The target is a bacterial DUF493 domain-containing protein, possibly a single domain of it. Its site comprises a helix, a loop and the neighbouring strands, and the binder is a 125-residue nanobody.

Target sequence: MKEKPKIDYPCEWSYTIITTDSDGMMKEVENLLGGKEYILTLSKKSSKGKYTSYNLTIMVKDEEERNSYFQGLQSINLIKFLI

Starting nanobody: QVQLVESGGGSVQAGGSLRLSCAASGKTDDVNIMGWFRQAPGKEREGVAALIRVSGRTYYADSVKGRFTVSLDNAKNTVYLQMNSLKPEDTALYYCAAALSLSTRPLSPSLMDYWGQGTQVTVSA

The two are predicted to dock like this:
């Protein structure tokens, strides 16, 4: 049996993005989310500087939109990890 | 860190033009937004124009659309503000600013991580 999380929509939702190509990732995110309001905030770089972590914050109106953004972000090959 | 140095301010009569420059130095590779803000006496600092480095997309305050153009010379790490058809209400201290974050609202002062010292623009009637 699968139970859905209890989330009150609309709400702000945050994704954690880890990449080795910050400029490329940002361009693909802008292409994916063109026309939507979002903030992509630099969080940290790894100890050796190879990986960079970002927080993407965007308003989601319902679960379908939240999942659509997640799936779109997963399609970006430059994103090494997405949470 | 990033240092920002503005130039090009001055006095001009209404209808005139000025071009501001902002040279960036230091760790500029991490900068994702470069923009121009202004503050008139007794008013809050407001966003004027901004450019997202990776896409080249530009944003303008409604009050300056069609009159001001922001541009970037990547080779010189220099952002420009071409101000045409100037009006007395454009009189302000103009600041260059830079942000490490990317946002679809790049005209917010709170987004900016680095600021220049400002250059005065005075437009007489």
């Amino acid at each position: 049996m699968k139970e859905k999380p209890k989330i009150d929509y609309p709400c702000e939702w945050s994704y954690t993005i880890i990449t080795t190509d910050s400029d490329g990732m940002m361009k693909e995110v802008e292409n994916l989310l063109g026309g939507k309001e979002y903030i992509l905030t630099l969080s940290k770089k790894s100890s050796k500087g190879k990986y960079t972590s970002y927080n993407l914050t965007i308003m989601v109106k319902d679960e379908e939109e939240r999942n659509s953004y997640f799936q779109g972000l997963q399609s970006i090959n430059l994103i090494k990890f997405l949470i | 860190q990033v240092q920002l140095v503005e130039s090009g301010g001055g006095s001009v009569q209404a209808g005139g033009s000025l071009r501001l420059s902002c040279a960036a130095s230091g760790k500029t590779d991490d900068v994702n937004i470069m923009g121009w803000f202004r503050q008139a006496p007794g008013k809050e600092r407001e966003g004027v124009a901004a450019l997202i480095r990776v896409s080249g997309r530009t944003y303008y305050a409604d009050s300056v659309k069609g009159r001001f153009t922001v541009s970037l010379d990547n080779a010189k790490n220099t952002v420009y503000l071409q101000m045409n058809s100037l009006k007395p209400e454009d009189t302000a201290l103009y600041y260059c600013a830079a942000a490490l974050s990317l946002s679809t609202r790049p005209l917010s002062p709170s987004l900016m991580d680095y600021w220049g010292q400002g250059t005065q623009v005075t437009v007489s009637a």

Numbering is sequential along each chain, and residues belong to the binder unless marked as the target's. None of these nanobodies has been made or assayed; all structures and outcomes are predictions. Each candidate is built on, and compared with, the best design so far, called the parent sequence.

## Candidate 1

Combining Ser101→Ala, Thr104→Gln and Leu111→Met yields a binder predicted to grip about as firmly as the parent sequence, which is retained. In CDR3, Gln104 preserves threonine's backbone pairing with target Tyr38 and lies against target Lys36 instead of Glu37. Met111 reaches target Ile39, where leucine has no steady contact, but no net benefit follows.

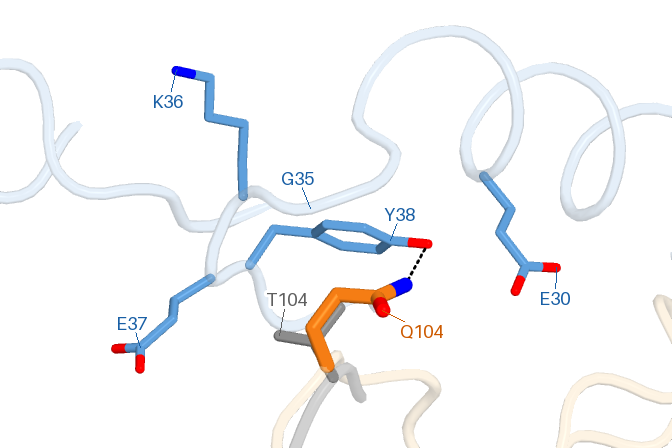
Thr104→Gln beside target Lys36, Glu37 and Tyr38, with the old side chain gray, the new one orange and target residues blue. The close-ups each come from a single predicted structure, whose polar contacts are dashed; the text follows the consensus of the predictions, so the two can differ.

## Candidate 2

Checked in silico, Ser101→Ala, Thr104→Gln and Pro106→Ala look like a large upgrade, and all are carried forward. Ala101 settles against target Ile39, where serine only grazes the strand. Gln104 touches target Lys36 and Glu37, and both it and Ser103 hydrogen-bond to the backbone of target Tyr38. Position 106 has no steady contact before or after. Removing proline may let CDR3 adjust, although candidate 1 also differs at position 111, so that effect is not isolated.

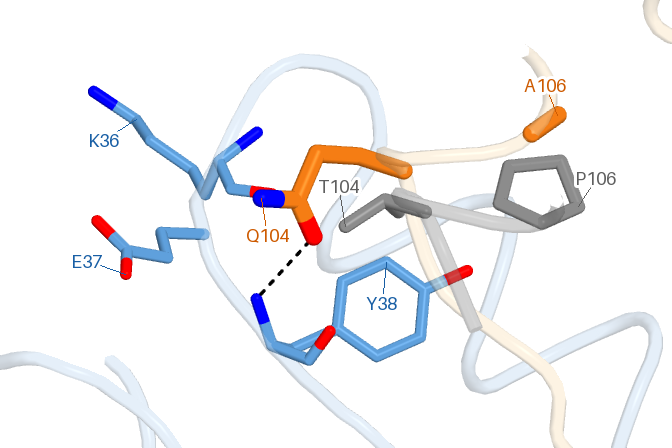
Thr104→Gln and Pro106→Ala with target Lys36, Glu37 and Tyr38.

## Candidate 3

The predicted outcome of Asp30→Trp, Val54→Trp and Leu102→Tyr is a large loss of engagement. No reliable pose emerges. In the parent sequence, Asp30 of CDR1 forms a salt bridge with target Lys45, Val54 of CDR2 rests on the helix, and Leu102 sits among target Met26, Glu30, Tyr38 and Leu40. The aromatic replacements remove the charge and may crowd the other sites.

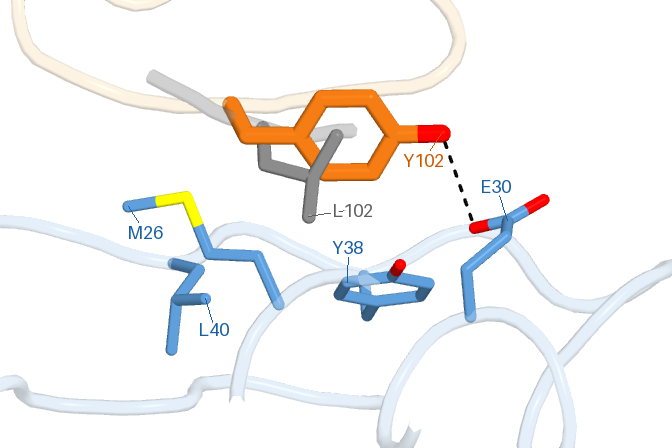
Leu102→Tyr with target Met26, Glu30, Tyr38 and Leu40.

## Candidate 4

The Ser55→Thr, Arg57→Ile and Leu102→Ile variant is expected to bind less tightly than the parent sequence. Both CDR2 positions still touch target Glu30, but the serine's hydrogen bond and the arginine's salt bridge disappear. Ile102 keeps the backbone bond to target Leu40 yet loses target Glu30 and Tyr38, perhaps because it branches closer to the backbone than leucine.

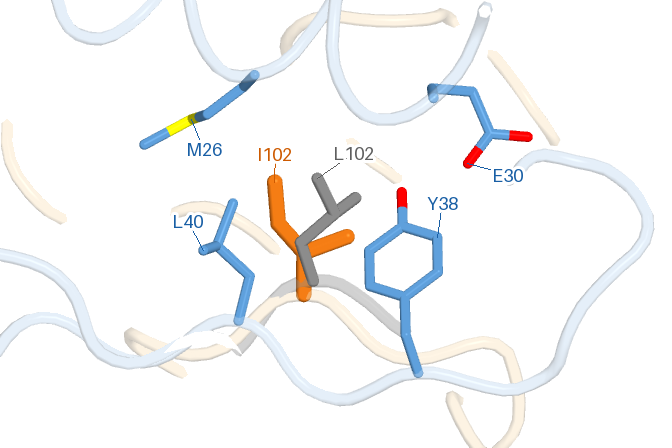
Leu102→Ile with target Met26, Glu30, Tyr38 and Leu40.

## Candidate 5

With Asp30→Ser, Val54→Glu and Tyr59→Leu, modelled binding is far looser than for the parent sequence. The pose is uncertain, but serine cannot keep the salt bridge to target Lys45, and glutamate may be repelled by target Asp23, which valine touches. Tyr59 of CDR2 only brushes target Glu30 beforehand.

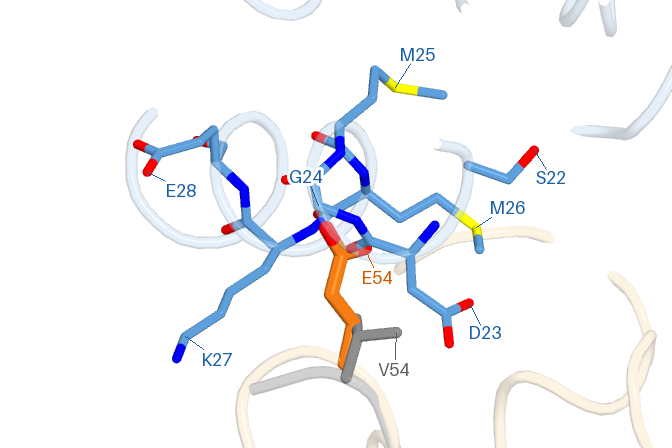
Val54→Glu laid onto the parent sequence's pose, near target Asp23, Met26 and Lys27.

## Candidate 6

The Arg53→Met, Ser55→Thr and Leu102→Ile variant is computed to be a far worse binder than the parent sequence, and cannot be placed reliably. It shares two changes with candidate 4, and uncharged methionine also forfeits the salt bridge between Arg53 and target Asp23, plausibly loosening CDR2 from the helix.

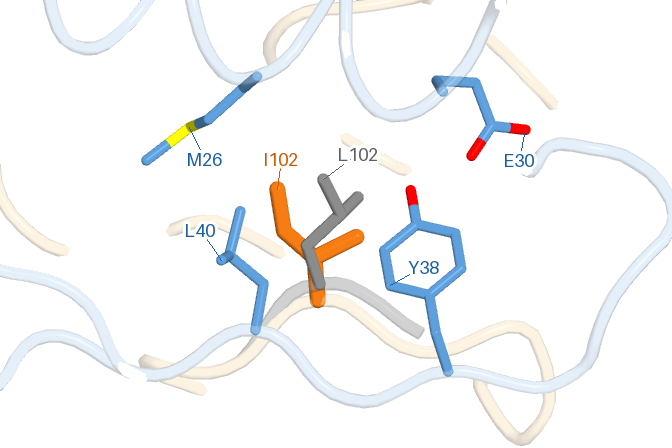
Leu102→Ile among target Met26, Glu30, Tyr38 and Leu40.

## Candidate 7

Introducing Ser55→Ala, Ser103→Asp and Leu111→Phe yields a far weaker predicted grip, with no dependable geometry. Alanine lacks the hydroxyl that bonds to target Glu30. Aspartate puts a charge where Ser103 meets hydrophobic target Ile39, and phenylalanine adds bulk where Leu111 skims that same residue. Any of these could contribute.

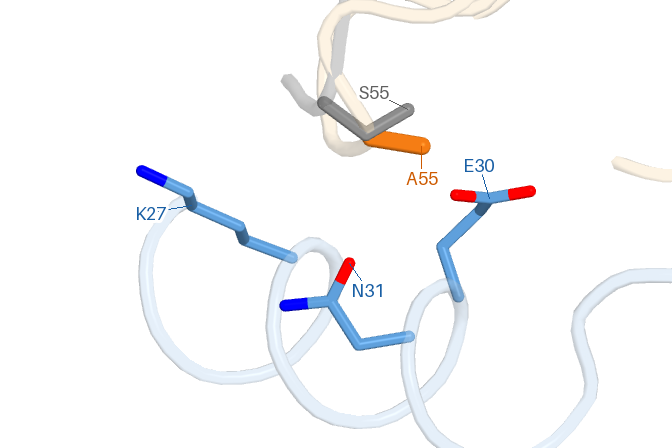
Ser55→Ala laid onto the parent sequence's pose, near target Lys27, Glu30 and Asn31.

## Candidate 8

In silico, Asn32→Arg, Ile52→Lys and Leu111→Met look like an upgrade, and the variant becomes the parent sequence. Arg32 in CDR1 keeps asparagine's contact with target Met26 and adds a salt bridge to target Asp23. Lys52 in CDR2 lies against target Glu30, as isoleucine does, and also pairs with its charge. Long, basic side chains thus appear to suit a helix that mixes acidic and hydrophobic surface.

Met111 closes against target Ile39, and Gln104 gains hydrogen bonds to the backbone of target Gly34 and Lys36. Together these gains seem to outweigh the loss of the Arg53 salt bridge, the Ser55 hydrogen bond and Val54's contact with target Met26.

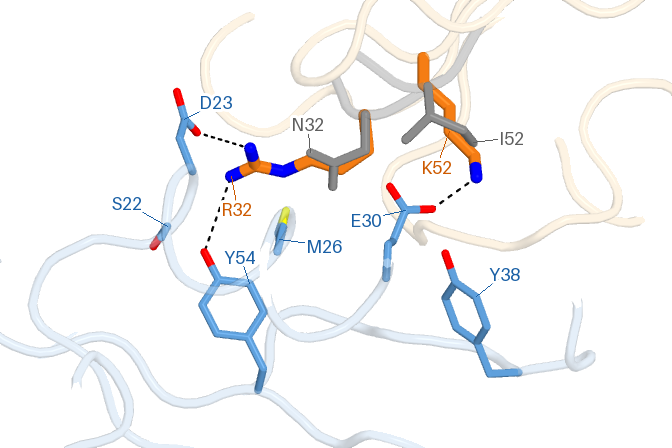
Asn32→Arg and Ile52→Lys with target Asp23, Met26 and Glu30.

## Candidate 9

The computed result of Asp30→Ser, Arg32→His and Leu102→Lys is a large loss, leaving the pose unresolved. Serine and a mostly neutral histidine are poor substitutes in the salt bridges to target Lys45 and Asp23. Lysine would also bring a charge into leucine's largely hydrophobic seat.

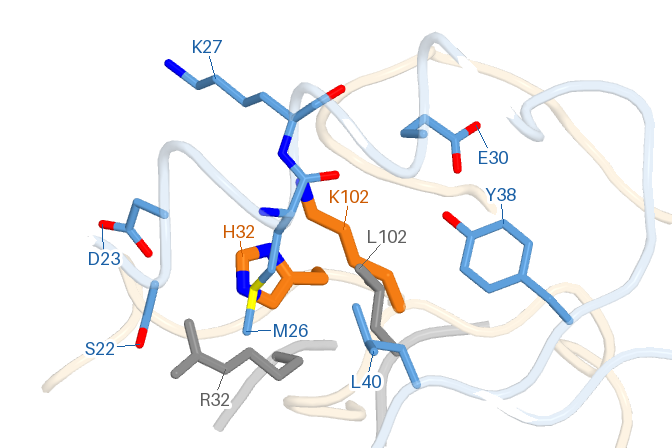
Leu102→Lys and Arg32→His with target Asp23, Met26, Tyr38 and Leu40.

## Candidate 10

The Asp30→Ser, Lys52→Gln and Leu102→Tyr variant is predicted to bind far less tightly than the parent sequence. Its contacts cannot be read with confidence. The neutral replacements give up charge pairing with target Lys45 and Glu30, and tyrosine may fit poorly between helix and strand.

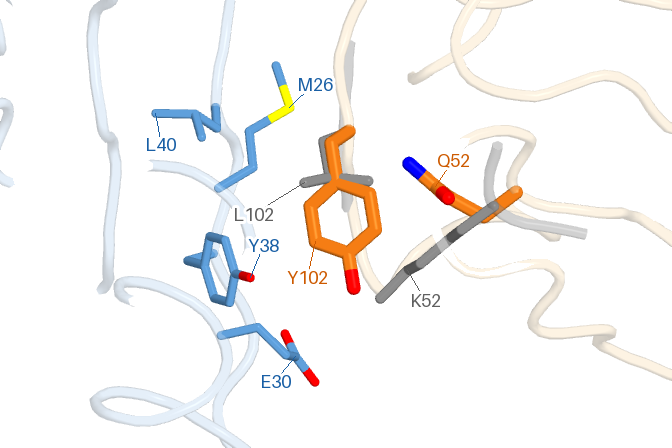
Leu102→Tyr and Lys52→Gln with target Met26, Glu30, Tyr38 and Leu40.

## Candidate 11

With Arg32→Val, Lys52→Arg and Val54→Arg, binding is expected to be far looser, and no trustworthy complex results. Valine cannot replace the salt bridge to target Asp23. Arg52 keeps the charge that pairs with target Glu30 but alters its shape, while Arg54 may crowd the helix or repel target Lys27.

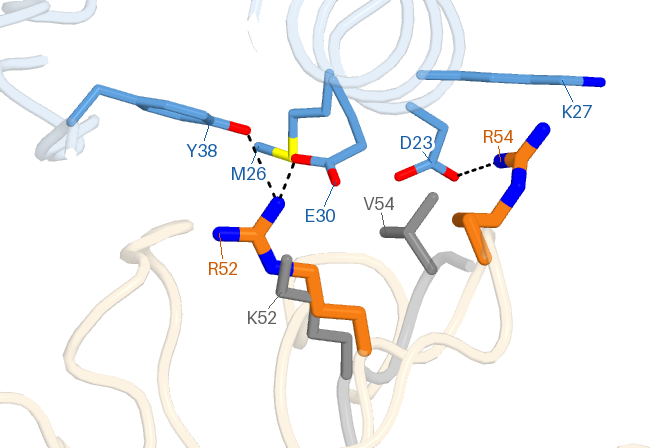
Val54→Arg and Lys52→Arg with target Asp23, Lys27 and Glu30.

## Candidate 12

The Leu102→Phe, Ser103→Arg and Met111→Gly variant is modelled as a far worse binder, of uncertain placement. All three changes affect CDR3's hold on the strand. Phenylalanine enlarges the side chain beside target Leu40, arginine adds bulk and charge by target Ile39, and glycine removes methionine's contact there.

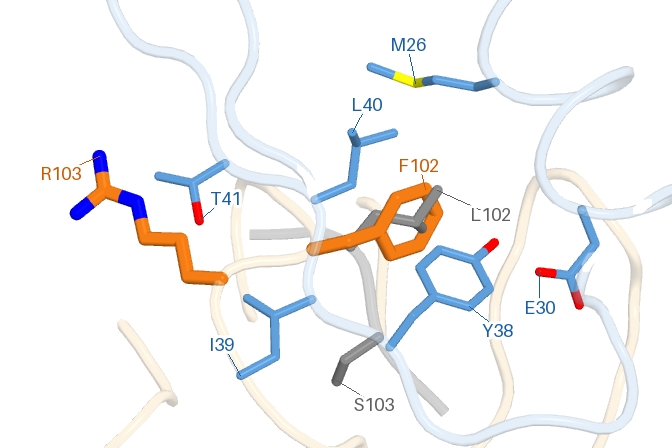
Leu102→Phe and Ser103→Arg with target Met26, Tyr38, Ile39 and Leu40.

## Candidate 13

Combining Arg32→Asn, Val54→Gly and Gln104→Ile yields a binder predicted to grip far less firmly, without a settled pose. Restoring asparagine removes the charge facing target Asp23, and glycine has no side chain to lay on the helix. Isoleucine lacks glutamine's amide, the likely source of the hydrogen bonds to target Gly34 and Lys36.

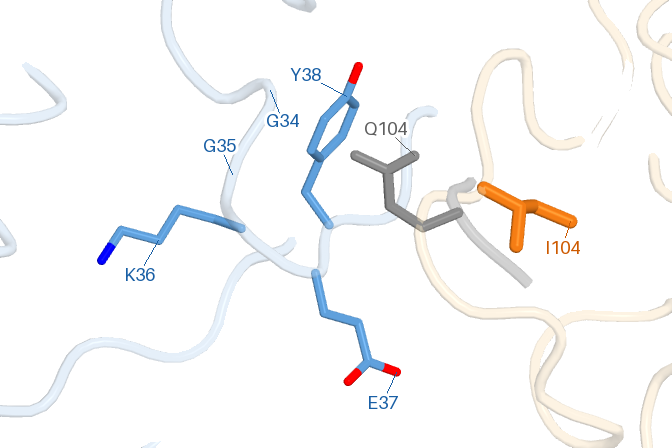
Gln104→Ile with target Gly34, Lys36, Glu37 and Tyr38.

## Candidate 14

Assessed computationally, Arg32→Ser, Ser55→Asp and Leu102→Met look like a downgrade. Ser32 loses the salt bridge to target Asp23 and scarcely reaches target Met26. Asp55 turns a faint contact with target Glu30 into a meeting of like charges. Met102 retains most of leucine's contacts, while Arg53 and Arg57 form salt bridges with target Asp23 and Glu30, which may cushion the loss.

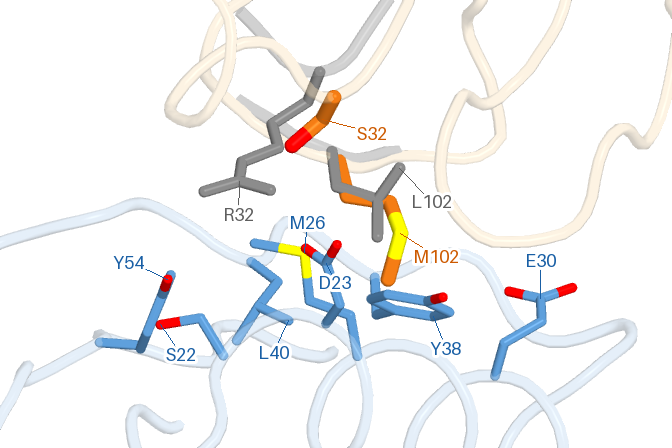
Leu102→Met and Arg32→Ser with target Asp23, Met26, Tyr38 and Leu40.

## Candidate 15

For Asp30→Thr, Lys52→Arg and Leu102→Arg, the predicted outcome is a large loss, and the binding geometry is unclear. Threonine cannot form the salt bridge to target Lys45, and arginine is probably ill suited to leucine's hydrophobic surroundings. The effect of Arg52 opposite target Glu30 cannot be separated from these.

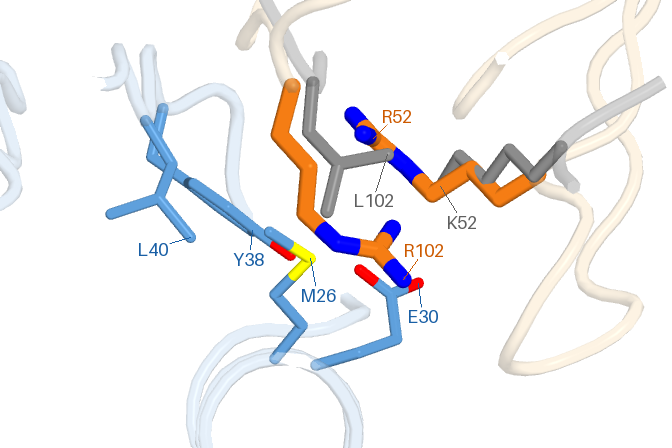
Leu102→Arg and Lys52→Arg with target Met26, Glu30, Tyr38 and Leu40.

## Candidate 16

The Arg32→Tyr, Gln104→Thr and Met111→Leu variant is expected to bind far less tightly, and has no reliable pose. Tyrosine removes the charge paired with target Asp23, and the shorter CDR3 residues may reach the target's loop and Ile39 less well. Both occur in the starting nanobody, however, so the contacts do not fully explain so steep a fall.

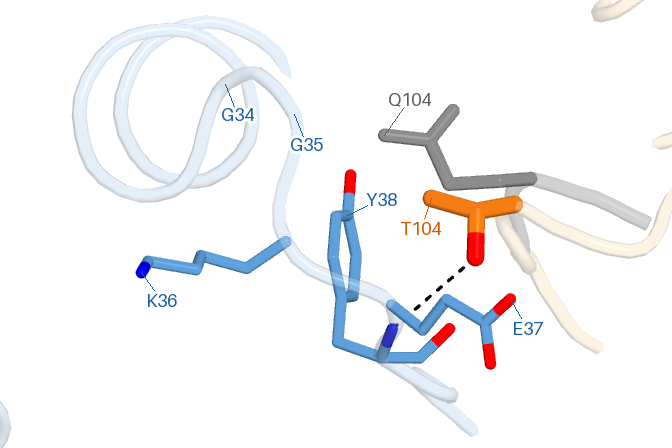
Gln104→Thr with target Gly34, Lys36, Glu37 and Tyr38.

## Candidate 17

With Val54→His, Ser55→Tyr and Leu102→Phe, computed binding is far looser than for the parent sequence. Rings replace small side chains facing target Asp23, Lys27 and Glu30, as well as the leucine between helix and strand. Crowding is plausible, though the pose is too uncertain to confirm it.

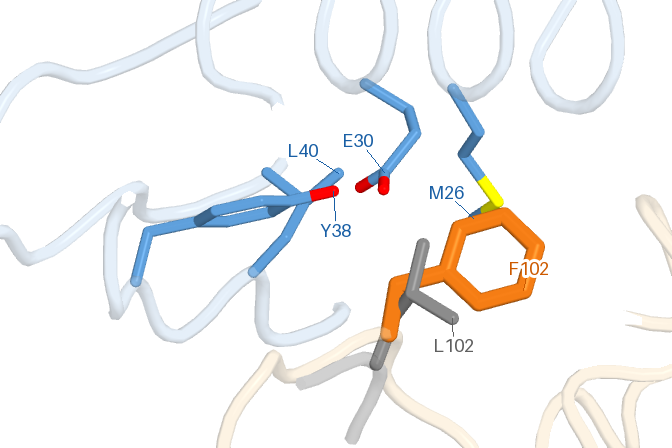
Leu102→Phe with target Met26, Glu30, Tyr38 and Leu40.

## Final design and target preferences

The best design is candidate 8, carrying Ser101→Ala, Thr104→Gln and Pro106→Ala from candidate 2 together with Asn32→Arg, Ile52→Lys and Leu111→Met. It is predicted to bind far better than the starting nanobody, with moderate confidence in its interface.

Final sequence: QVQLVESGGGSVQAGGSLRLSCAASGKTDDVRIMGWFRQAPGKEREGVAALKRVSGRTYYADSVKGRFTVSLDNAKNTVYLQMNSLKPEDTALYYCAAALALSQRALSPSMMDYWGQGTQVTVSA

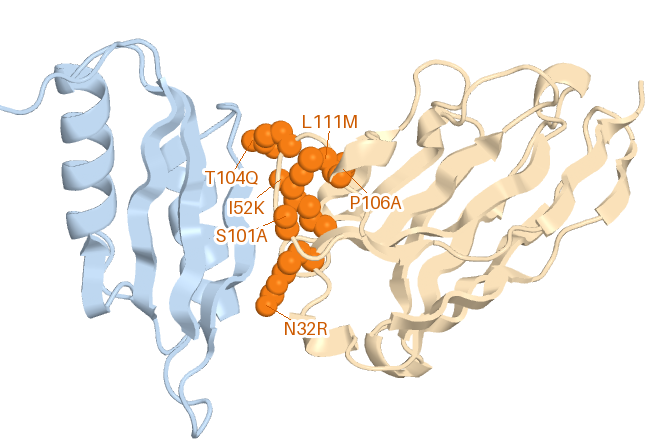
The final complex, with the target pale blue, the binder pale orange and side chains that differ from the start as orange spheres.

The predictions favor matched charges in CDR1 and CDR2: long, basic side chains at 32 and 52 for target Asp23 and Glu30, and aspartate at 30 for target Lys45. A compact valine at 54 suits the helix surface.

In CDR3 they favor leucine at 102, lodged among target Met26, Glu30, Tyr38 and Leu40 and paired with the strand's backbone. Glutamine at 104 bonds to the target's loop, while a small serine at 103 and a flexible methionine at 111 cover target Ile39. Alanines at 101 and 106 accompany the largest predicted gain.

The predictions disfavor aromatic or charged residues at 102, charge at 103, bulk, charge or glycine at 54, an acid beside target Glu30, and removal of the charges at 30 and 32. Isoleucine and methionine at 102 can preserve a pose, but appear only in candidates predicted to bind more weakly. Because every candidate combines changes, these preferences are inferences from groups rather than proven effects of single residues.